Client: The target is coenzyme PQQ synthesis protein D (PqqD) from Paracoccus, with this sequence: MKKDGGYVWIDPDLMQQLIETRDPLYAVGFIVLASYVDDRGRVSCKKAIDGLVAAFSEIDEMQAKALLARFVEAGLATVDDQTIILPGCGTAFIPNQKHKAPGSSSRK

The starting nanobody is: EVQLVESGGGLVQAGGSLRLSCAASGSIVSTDLIGWYRQAPGKQRVVVASIDDDDSTSYSNSVKGRFTISRDNAKNTVYLQMNSLKPEDTAVYYCWLVTDKFVEYWGQGTQVTVSS

This is the structural model for those sequences.
């Protein structure tokens, strides 16, 4: 809903870091989390946990919290109040460009 | 800020039992998740069991039915009752706490060795 006509971006160095773990749940879990962030890379802790549990039928809330803790420890996420921030990713609203197809990212 | 101290490890014969304790001190909030990880030689640290503030429990498939996590309501101590121990349960067991800001705290670990 809030990302109609947009895309999610992930820092290439972050993507390489995810791949180097050789842990598909870790890497795909981060991508799932990134799909919920707003244009500032933010998502509520509750939505992050619920989203991970919904995306992986074999993950319960404890495993979702443990996964999020791994992202925080690795510096891929930070927490402010009840909000998770993913500084290496976010959504970009595709501005209404007069000449070009979508590809521009929101700067804010 | 949070300190976790494990006890109860040791050497036990296959089929035997051990009870691990984790005493937590420092600034602990009611929403923290507390549990156990283990690390076998040459392996990654993996989750074993956890208990939430509402006493909801979770277990890895490899320990379900054999291990029981519990908490003392006087606070700050979590137990892992390990029954029907197998040689593959040999590992360093770590008490683990994750805060509502997803900050992890780890104990120093206690060795559990299950001999055949």

Consultant: Every structure and outcome I describe is a model's prediction, plausible but untested by experiment.

Client: Numbering each chain sequentially, what happens with K101N and E104S in the nanobody's CDR3?

Consultant: The candidate ranks better and becomes the current lead. Binder Lys101 rested against target Val79, and Glu104 against target Ala69; both replacements only graze the target. The pose shifts, binder Trp106 gains a hydrogen bond to target Glu73, and binder Asp52 trades an unfavorable approach to target Glu61 for contact with Met62. Relief of charge repulsion may help, though neither substitution can be credited alone.

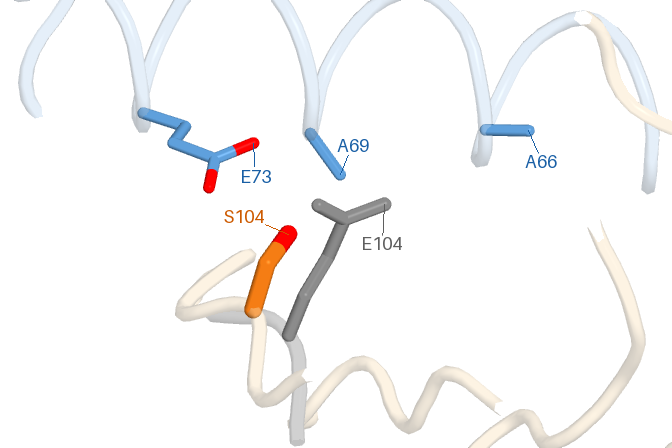
E104S beside target Ala66, Ala69 and Glu73, with the old side chain gray, the new one orange and target residues blue. Throughout, dashed lines are the polar contacts of just the one model drawn; the text follows the consensus of the predictions, so the two can differ.

Client: What about S56H and Y59R in CDR2, with F102E in CDR3?

Consultant: That is a large predicted loss, with no reliable binding pose. Binder Ser56 and Tyr59 hardly reached the target, but Phe102 lay against target Cys45, Lys65, Leu68, Ala69, Val72 and Val79. Putting a charge in that mostly hydrophobic patch is the likeliest cause, although the other substitutions could contribute.

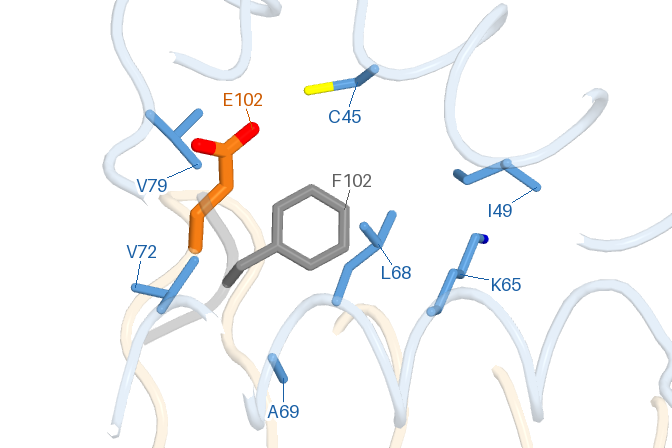
F102E superimposed on the lead's pose, near target Cys45, Leu68, Val72 and Val79.

Client: And V103I, one position along?

Consultant: The score is essentially unchanged, so the lead stays. Binder Val103 had no lasting contact with the target, and isoleucine just brushes target Val72, apparently too lightly to matter.

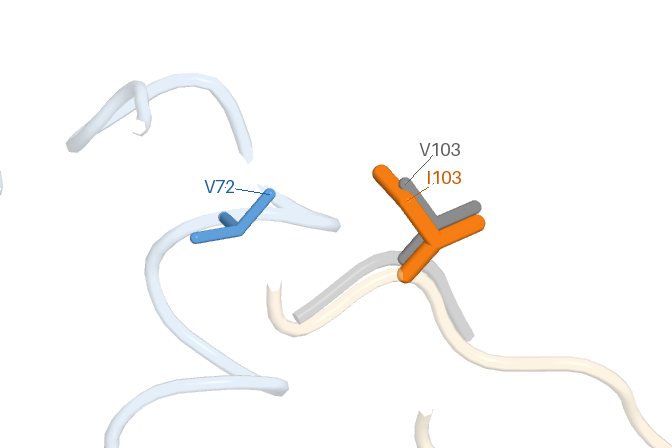
V103I beside target Val72.

Client: How does F102I fare?

Consultant: It ranks worse. Isoleucine keeps target Cys45, Lys65, Leu68 and Ala69 and adds Ile49, but gives up Val72 and Val79. The pose moves, and binder Ser58 stops packing against target Met62. Hydrophobicity alone seems insufficient here: a branched side chain probably covers the patch less well than a flat ring.

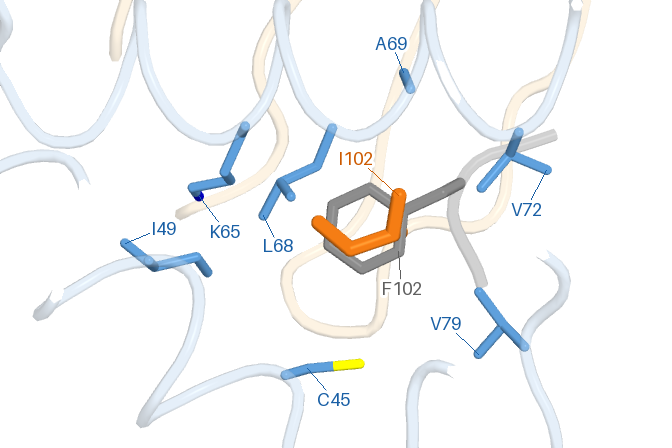
F102I among target Cys45, Ile49, Leu68, Val72 and Val79.

Client: What does V98L do in CDR3?

Consultant: The modelled interface improves, and this becomes the lead. Binder Val98 touched target Ala69, while the longer leucine also reaches Lys65, whose hydrocarbon stem offers a nonpolar surface. Binder framework residue Val47 picks up target Ala66, although Phe102 loses Ala69. The extra reach plausibly seats the nanobody better along this helix.

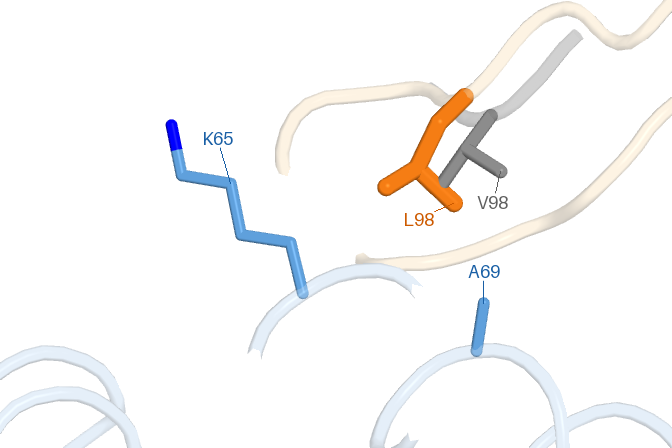
V98L with target Lys65 and Ala69.

Client: Suppose S58I, W96M and F102E are combined?

Consultant: The candidate is far inferior by the score, and the model cannot place it confidently. Binder Ser58 had hydrogen-bonded to target Asp60 and touched Met62, Trp96 had covered target Ala66, and Phe102 had occupied the hydrophobic patch. Glutamate at 102 is again suspect, but each substitution disturbs an existing contact.

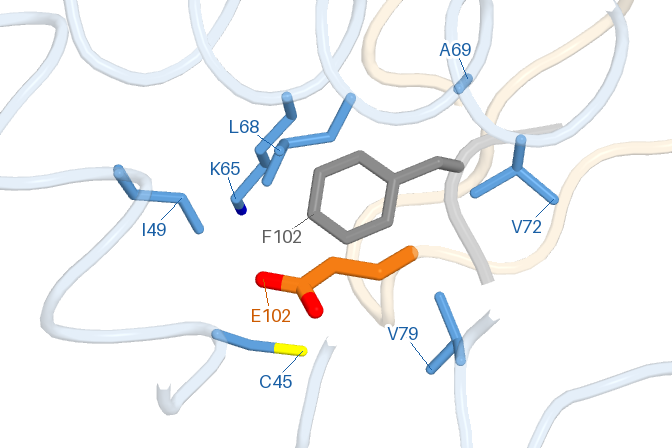
F102E with target Cys45, Ile49, Lys65, Leu68 and Val79.

Client: What of S50T in CDR2?

Consultant: It is expected to reduce affinity. Binder Ser50 sits against target Met62, whereas threonine scarcely meets it. The added methyl group may fit awkwardly, so a larger residue ends up packing less.

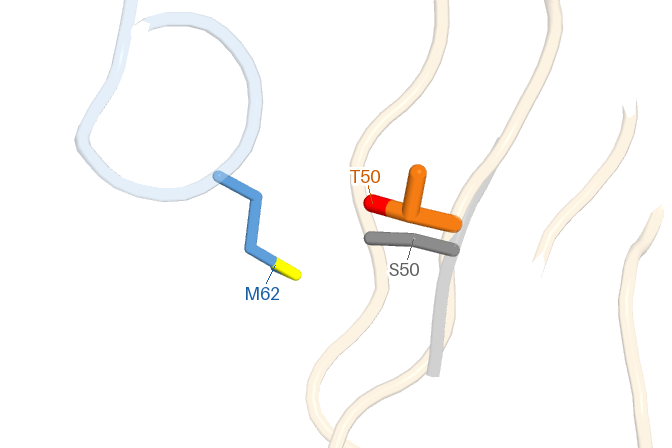
S50T beside target Met62.

Client: How does F102I behave now that the lead carries Leu98?

Consultant: Again it is a predicted loss. Isoleucine contacts target Leu68, Ala69 and Val79 but lets go of Cys45, Ile49 and Lys65, and binder Leu98 loses Ala69. The details differ from before, yet both times isoleucine abandons part of the surface the ring covered.

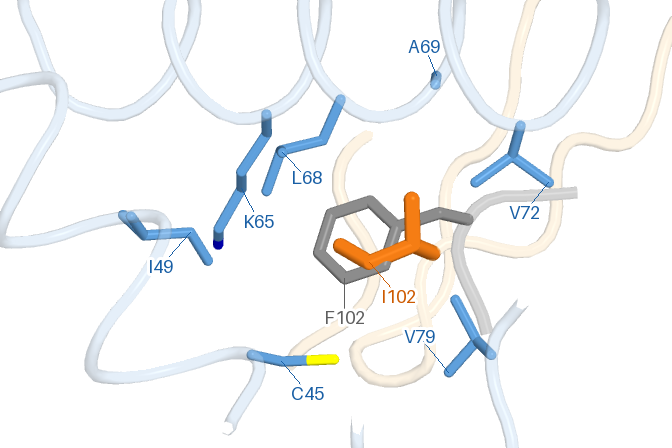
F102I against target Cys45, Ile49, Lys65, Leu68, Ala69 and Val79.

Client: And N101R?

Consultant: That is superior by the score and is carried forward. Binder Asn101 simply lay against target Val79; arginine keeps that contact and hydrogen-bonds to Val79's backbone. In CDR1, binder Asp32 gains a salt bridge with target Lys65. These polar links seem to outweigh lost packing between binder Val47 and target Ala66, and between binder Leu98 and target Ala69.

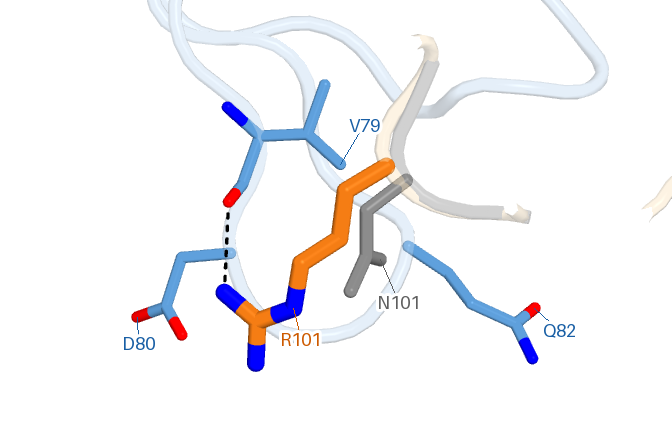
N101R near target Val79, Asp80 and Gln82.

Client: What happens with S50D?

Consultant: The modelled interface deteriorates sharply. Aspartate still touches target Met62, as serine did, but methionine offers nothing to compensate a charge shielded from water. Binder Asp32 also loses its packing and salt bridge with target Lys65. Both effects may contribute.

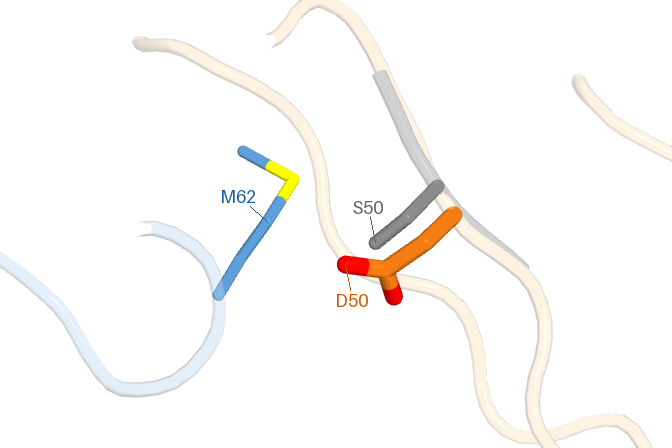
S50D next to target Met62.

Client: And F102G?

Consultant: It ranks far worse, with no dependable pose. Glycine removes the ring that met target Cys45, Lys65, Leu68, Val72 and Val79, and may also loosen the loop. As a lone substitution, it shows how heavily the prediction depends on binder position 102.

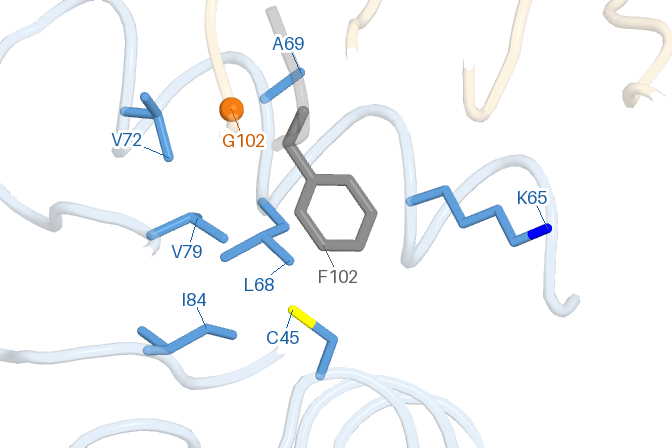
F102G with target Cys45, Lys65, Leu68, Val72 and Val79.

Client: What comes of D32E, Y59F and F102Y together?

Consultant: They give a predicted gain and form the new lead. Binder Glu32 preserves the salt bridge to target Lys65, and Phe59 stays peripheral. Tyr102 keeps a ring against target Lys65, Leu68 and Val79, though no longer Cys45 or Val72. Binder Val47 gains target Gln63 and Ala66, Leu98 swaps target Lys65 for Ala69, and Arg101 stops packing on target Val79. These mixed changes do not reveal which substitution helps.

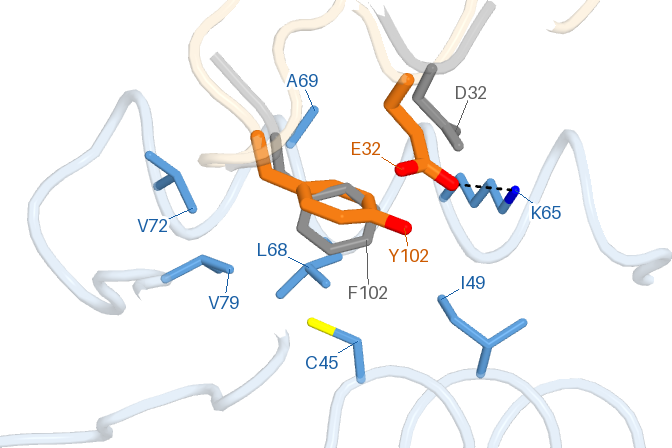
F102Y and D32E with target Cys45, Lys65, Leu68, Val72 and Val79.

Client: How about S58D, Y102N and S104N?

Consultant: The predicted loss is large, and no convincing complex emerges. Binder Ser58 had touched target Met62, while Ser104 only skimmed target Ala69. Small, polar asparagine is probably a poor replacement for Tyr102 against target Leu68 and Val79, and aspartate at 58 could be repelled by target Asp60.

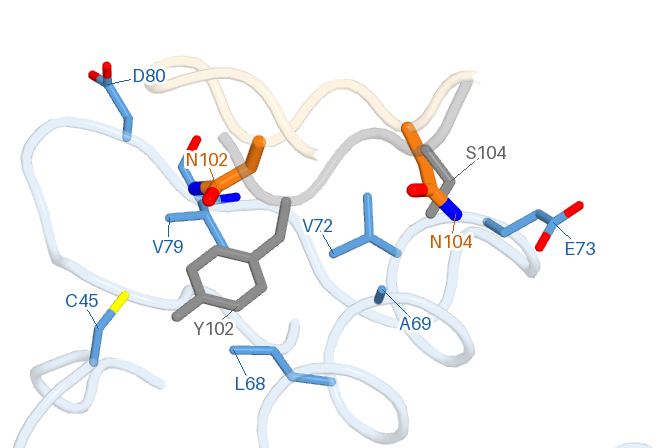
Y102N and S104N overlaid on the lead's pose, near target Leu68, Ala69, Glu73 and Val79.

Client: What does S50Y do?

Consultant: It is inferior by the score. Tyrosine extends beyond serine's contact with target Met62 to Gln63 and Ala66, but binder Val47 loses those very residues. Other contacts appear, including a hydrogen bond from binder Ser58 to target Asp60, without making up the difference. The ring seems to displace a useful neighbor. Like threonine and aspartate, it suggests that this spot suits something small and uncharged.

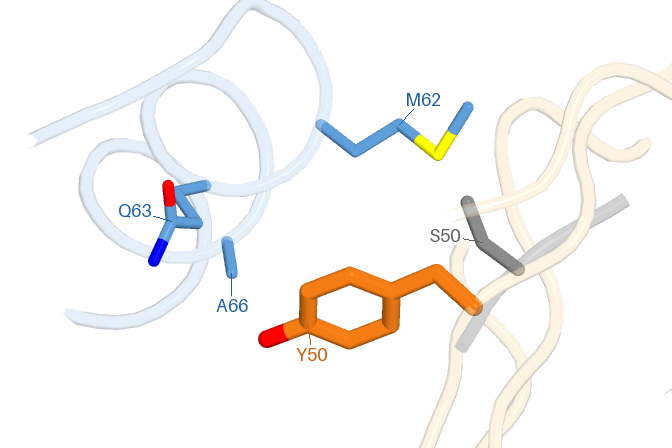
S50Y with target Met62, Gln63 and Ala66.

Client: And E32D, L98G and Y102F?

Consultant: That combination is expected to reduce affinity greatly. Binder position 32 loses its salt bridge with target Lys65, and position 98 loses target Ala69. The pose shifts and binder Val47 disengages, even though Phe102 spreads widely over the patch. Asp32 and Phe102 both served in earlier leads, so losing the leucine is the likeliest explanation.

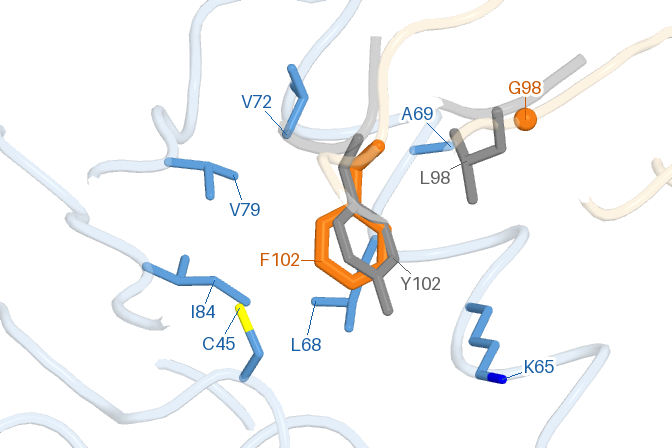
Y102F and L98G with target Lys65, Leu68, Ala69, Val72 and Ile84.

Client: What about L98D, R101N and Y102V?

Consultant: The candidate ranks far worse and has no trustworthy pose. In the lead, binder Leu98 covers target Ala69, Arg101 forms a salt bridge with target Asp80, and Tyr102 lies in the patch. The substitutions introduce a charge at a nonpolar contact, remove the ion pair and take away the ring, so the blame cannot be apportioned.

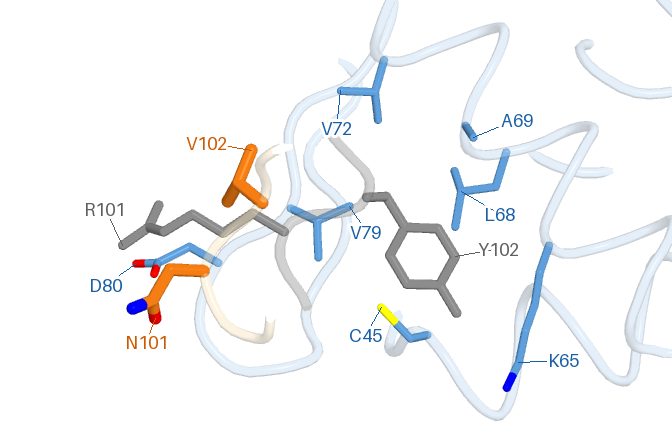
Y102V and R101N placed on the lead's pose, near target Lys65, Leu68, Val79 and Asp80.

Client: How does E32Q compare?

Consultant: It ranks about level, and the lead is retained. Glutamine replaces the salt bridge to target Lys65 with a hydrogen bond. Binder Tyr102 gains target Cys45, while Leu98 loses target Ala69. A neutral polar partner for Lys65 apparently serves as well as a charged one.

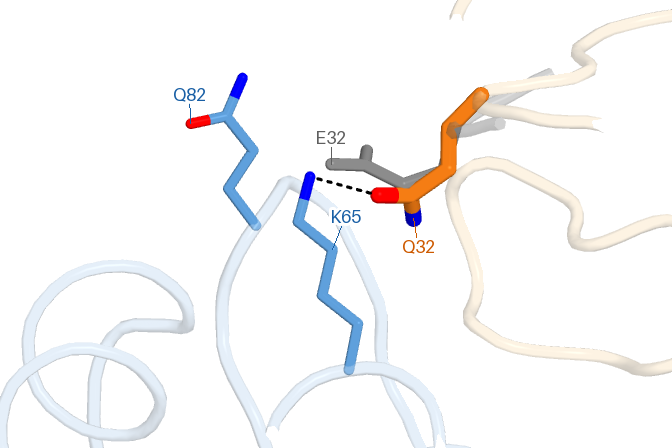
E32Q with target Lys65 and Gln82.

Client: What happens with L98I, D100K and Y102F?

Consultant: The modelled interface deteriorates. Binder Ile98 keeps target Ala69 and adds Lys65, Phe102 adds Ala69 to tyrosine's contacts, and position 100 stays marginal near target Val79 despite its reversed charge. Binder Val47 loses target Ala66, but the contacts do not clearly explain the decline.

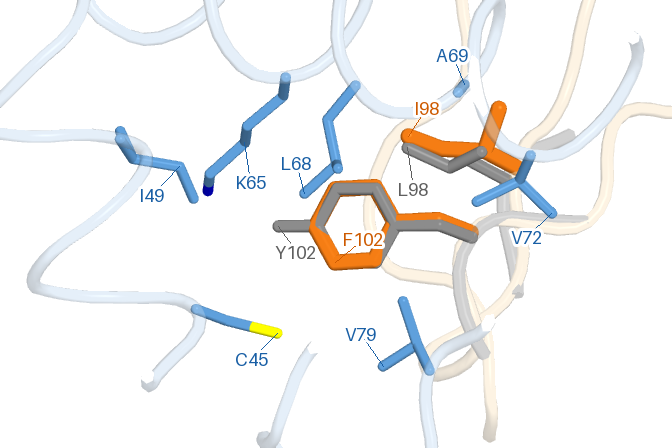
Y102F and L98I with target Lys65, Leu68, Ala69 and Val79.

Client: And R101T with Y102I?

Consultant: They bring a large predicted loss. Binder Thr101 gives up arginine's salt bridge with target Asp80 and only glances off Val79 and Gln82. Ile102 keeps target Leu68 and Val79 and adds Ala69 and Val72, but leaves Lys65. A new hydrogen bond from binder Trp106 to target Glu73 does not compensate. Isoleucine already fared worse than phenylalanine here, and removing arginine probably compounds the cost.

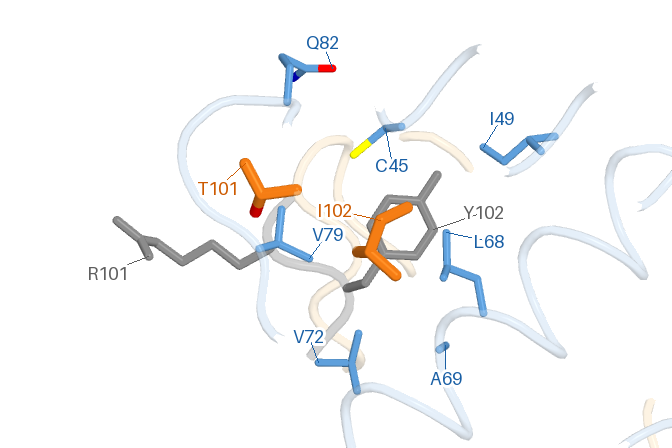
Y102I and R101T with target Leu68, Ala69, Val72, Val79 and Gln82.

Client: Which design is best overall?

Consultant: The current lead, which carries D32E, Y59F, V98L, K101R, F102Y and E104S relative to the start. It ranks far better than the starting nanobody, and its interface is predicted with confidence. Its sequence is: EVQLVESGGGLVQAGGSLRLSCAASGSIVSTELIGWYRQAPGKQRVVVASIDDDDSTSFSNSVKGRFTISRDNAKNTVYLQMNSLKPEDTAVYYCWLLTDRYVSYWGQGTQVTVSS

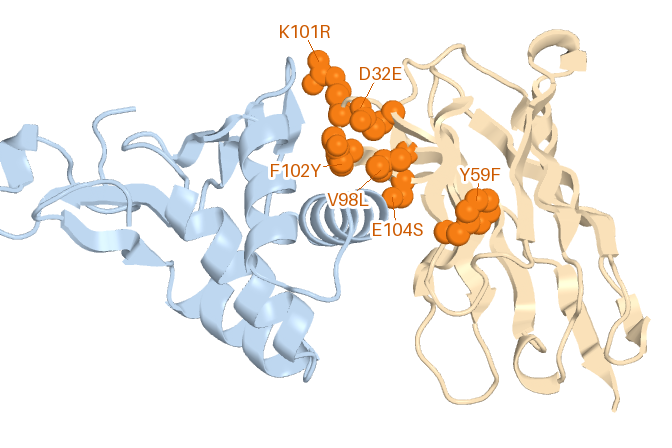
The final complex, with the target pale blue, the binder pale orange and side chains that differ from the start as orange spheres.

Client: So what does this target want from a binder?

Consultant: Above all, the predictions favor an aromatic ring, tyrosine or phenylalanine, at binder position 102, against target Lys65, Leu68 and Val79. Beside it they favor arginine at 101, within reach of target Val79 and Asp80, and leucine at 98, over target Ala69. At 32, glutamate or glutamine can partner target Lys65.

Along the rest of that helix, they favor a small serine at binder position 50 against target Met62, leaving room for binder Val47 to meet Met62, Gln63 and Ala66. Binder Leu33, Ser58 and Trp96 complete the modelled interface, though none is varied alone.

They disfavor charged, small or branched replacements for the ring at 102, and extra bulk or negative charge at 50. Candidates with glycine or aspartate at 98 also fare badly, though only alongside other substitutions. A new contact can cost a neighbor its own, so each side chain is best judged by its effect on the whole interface.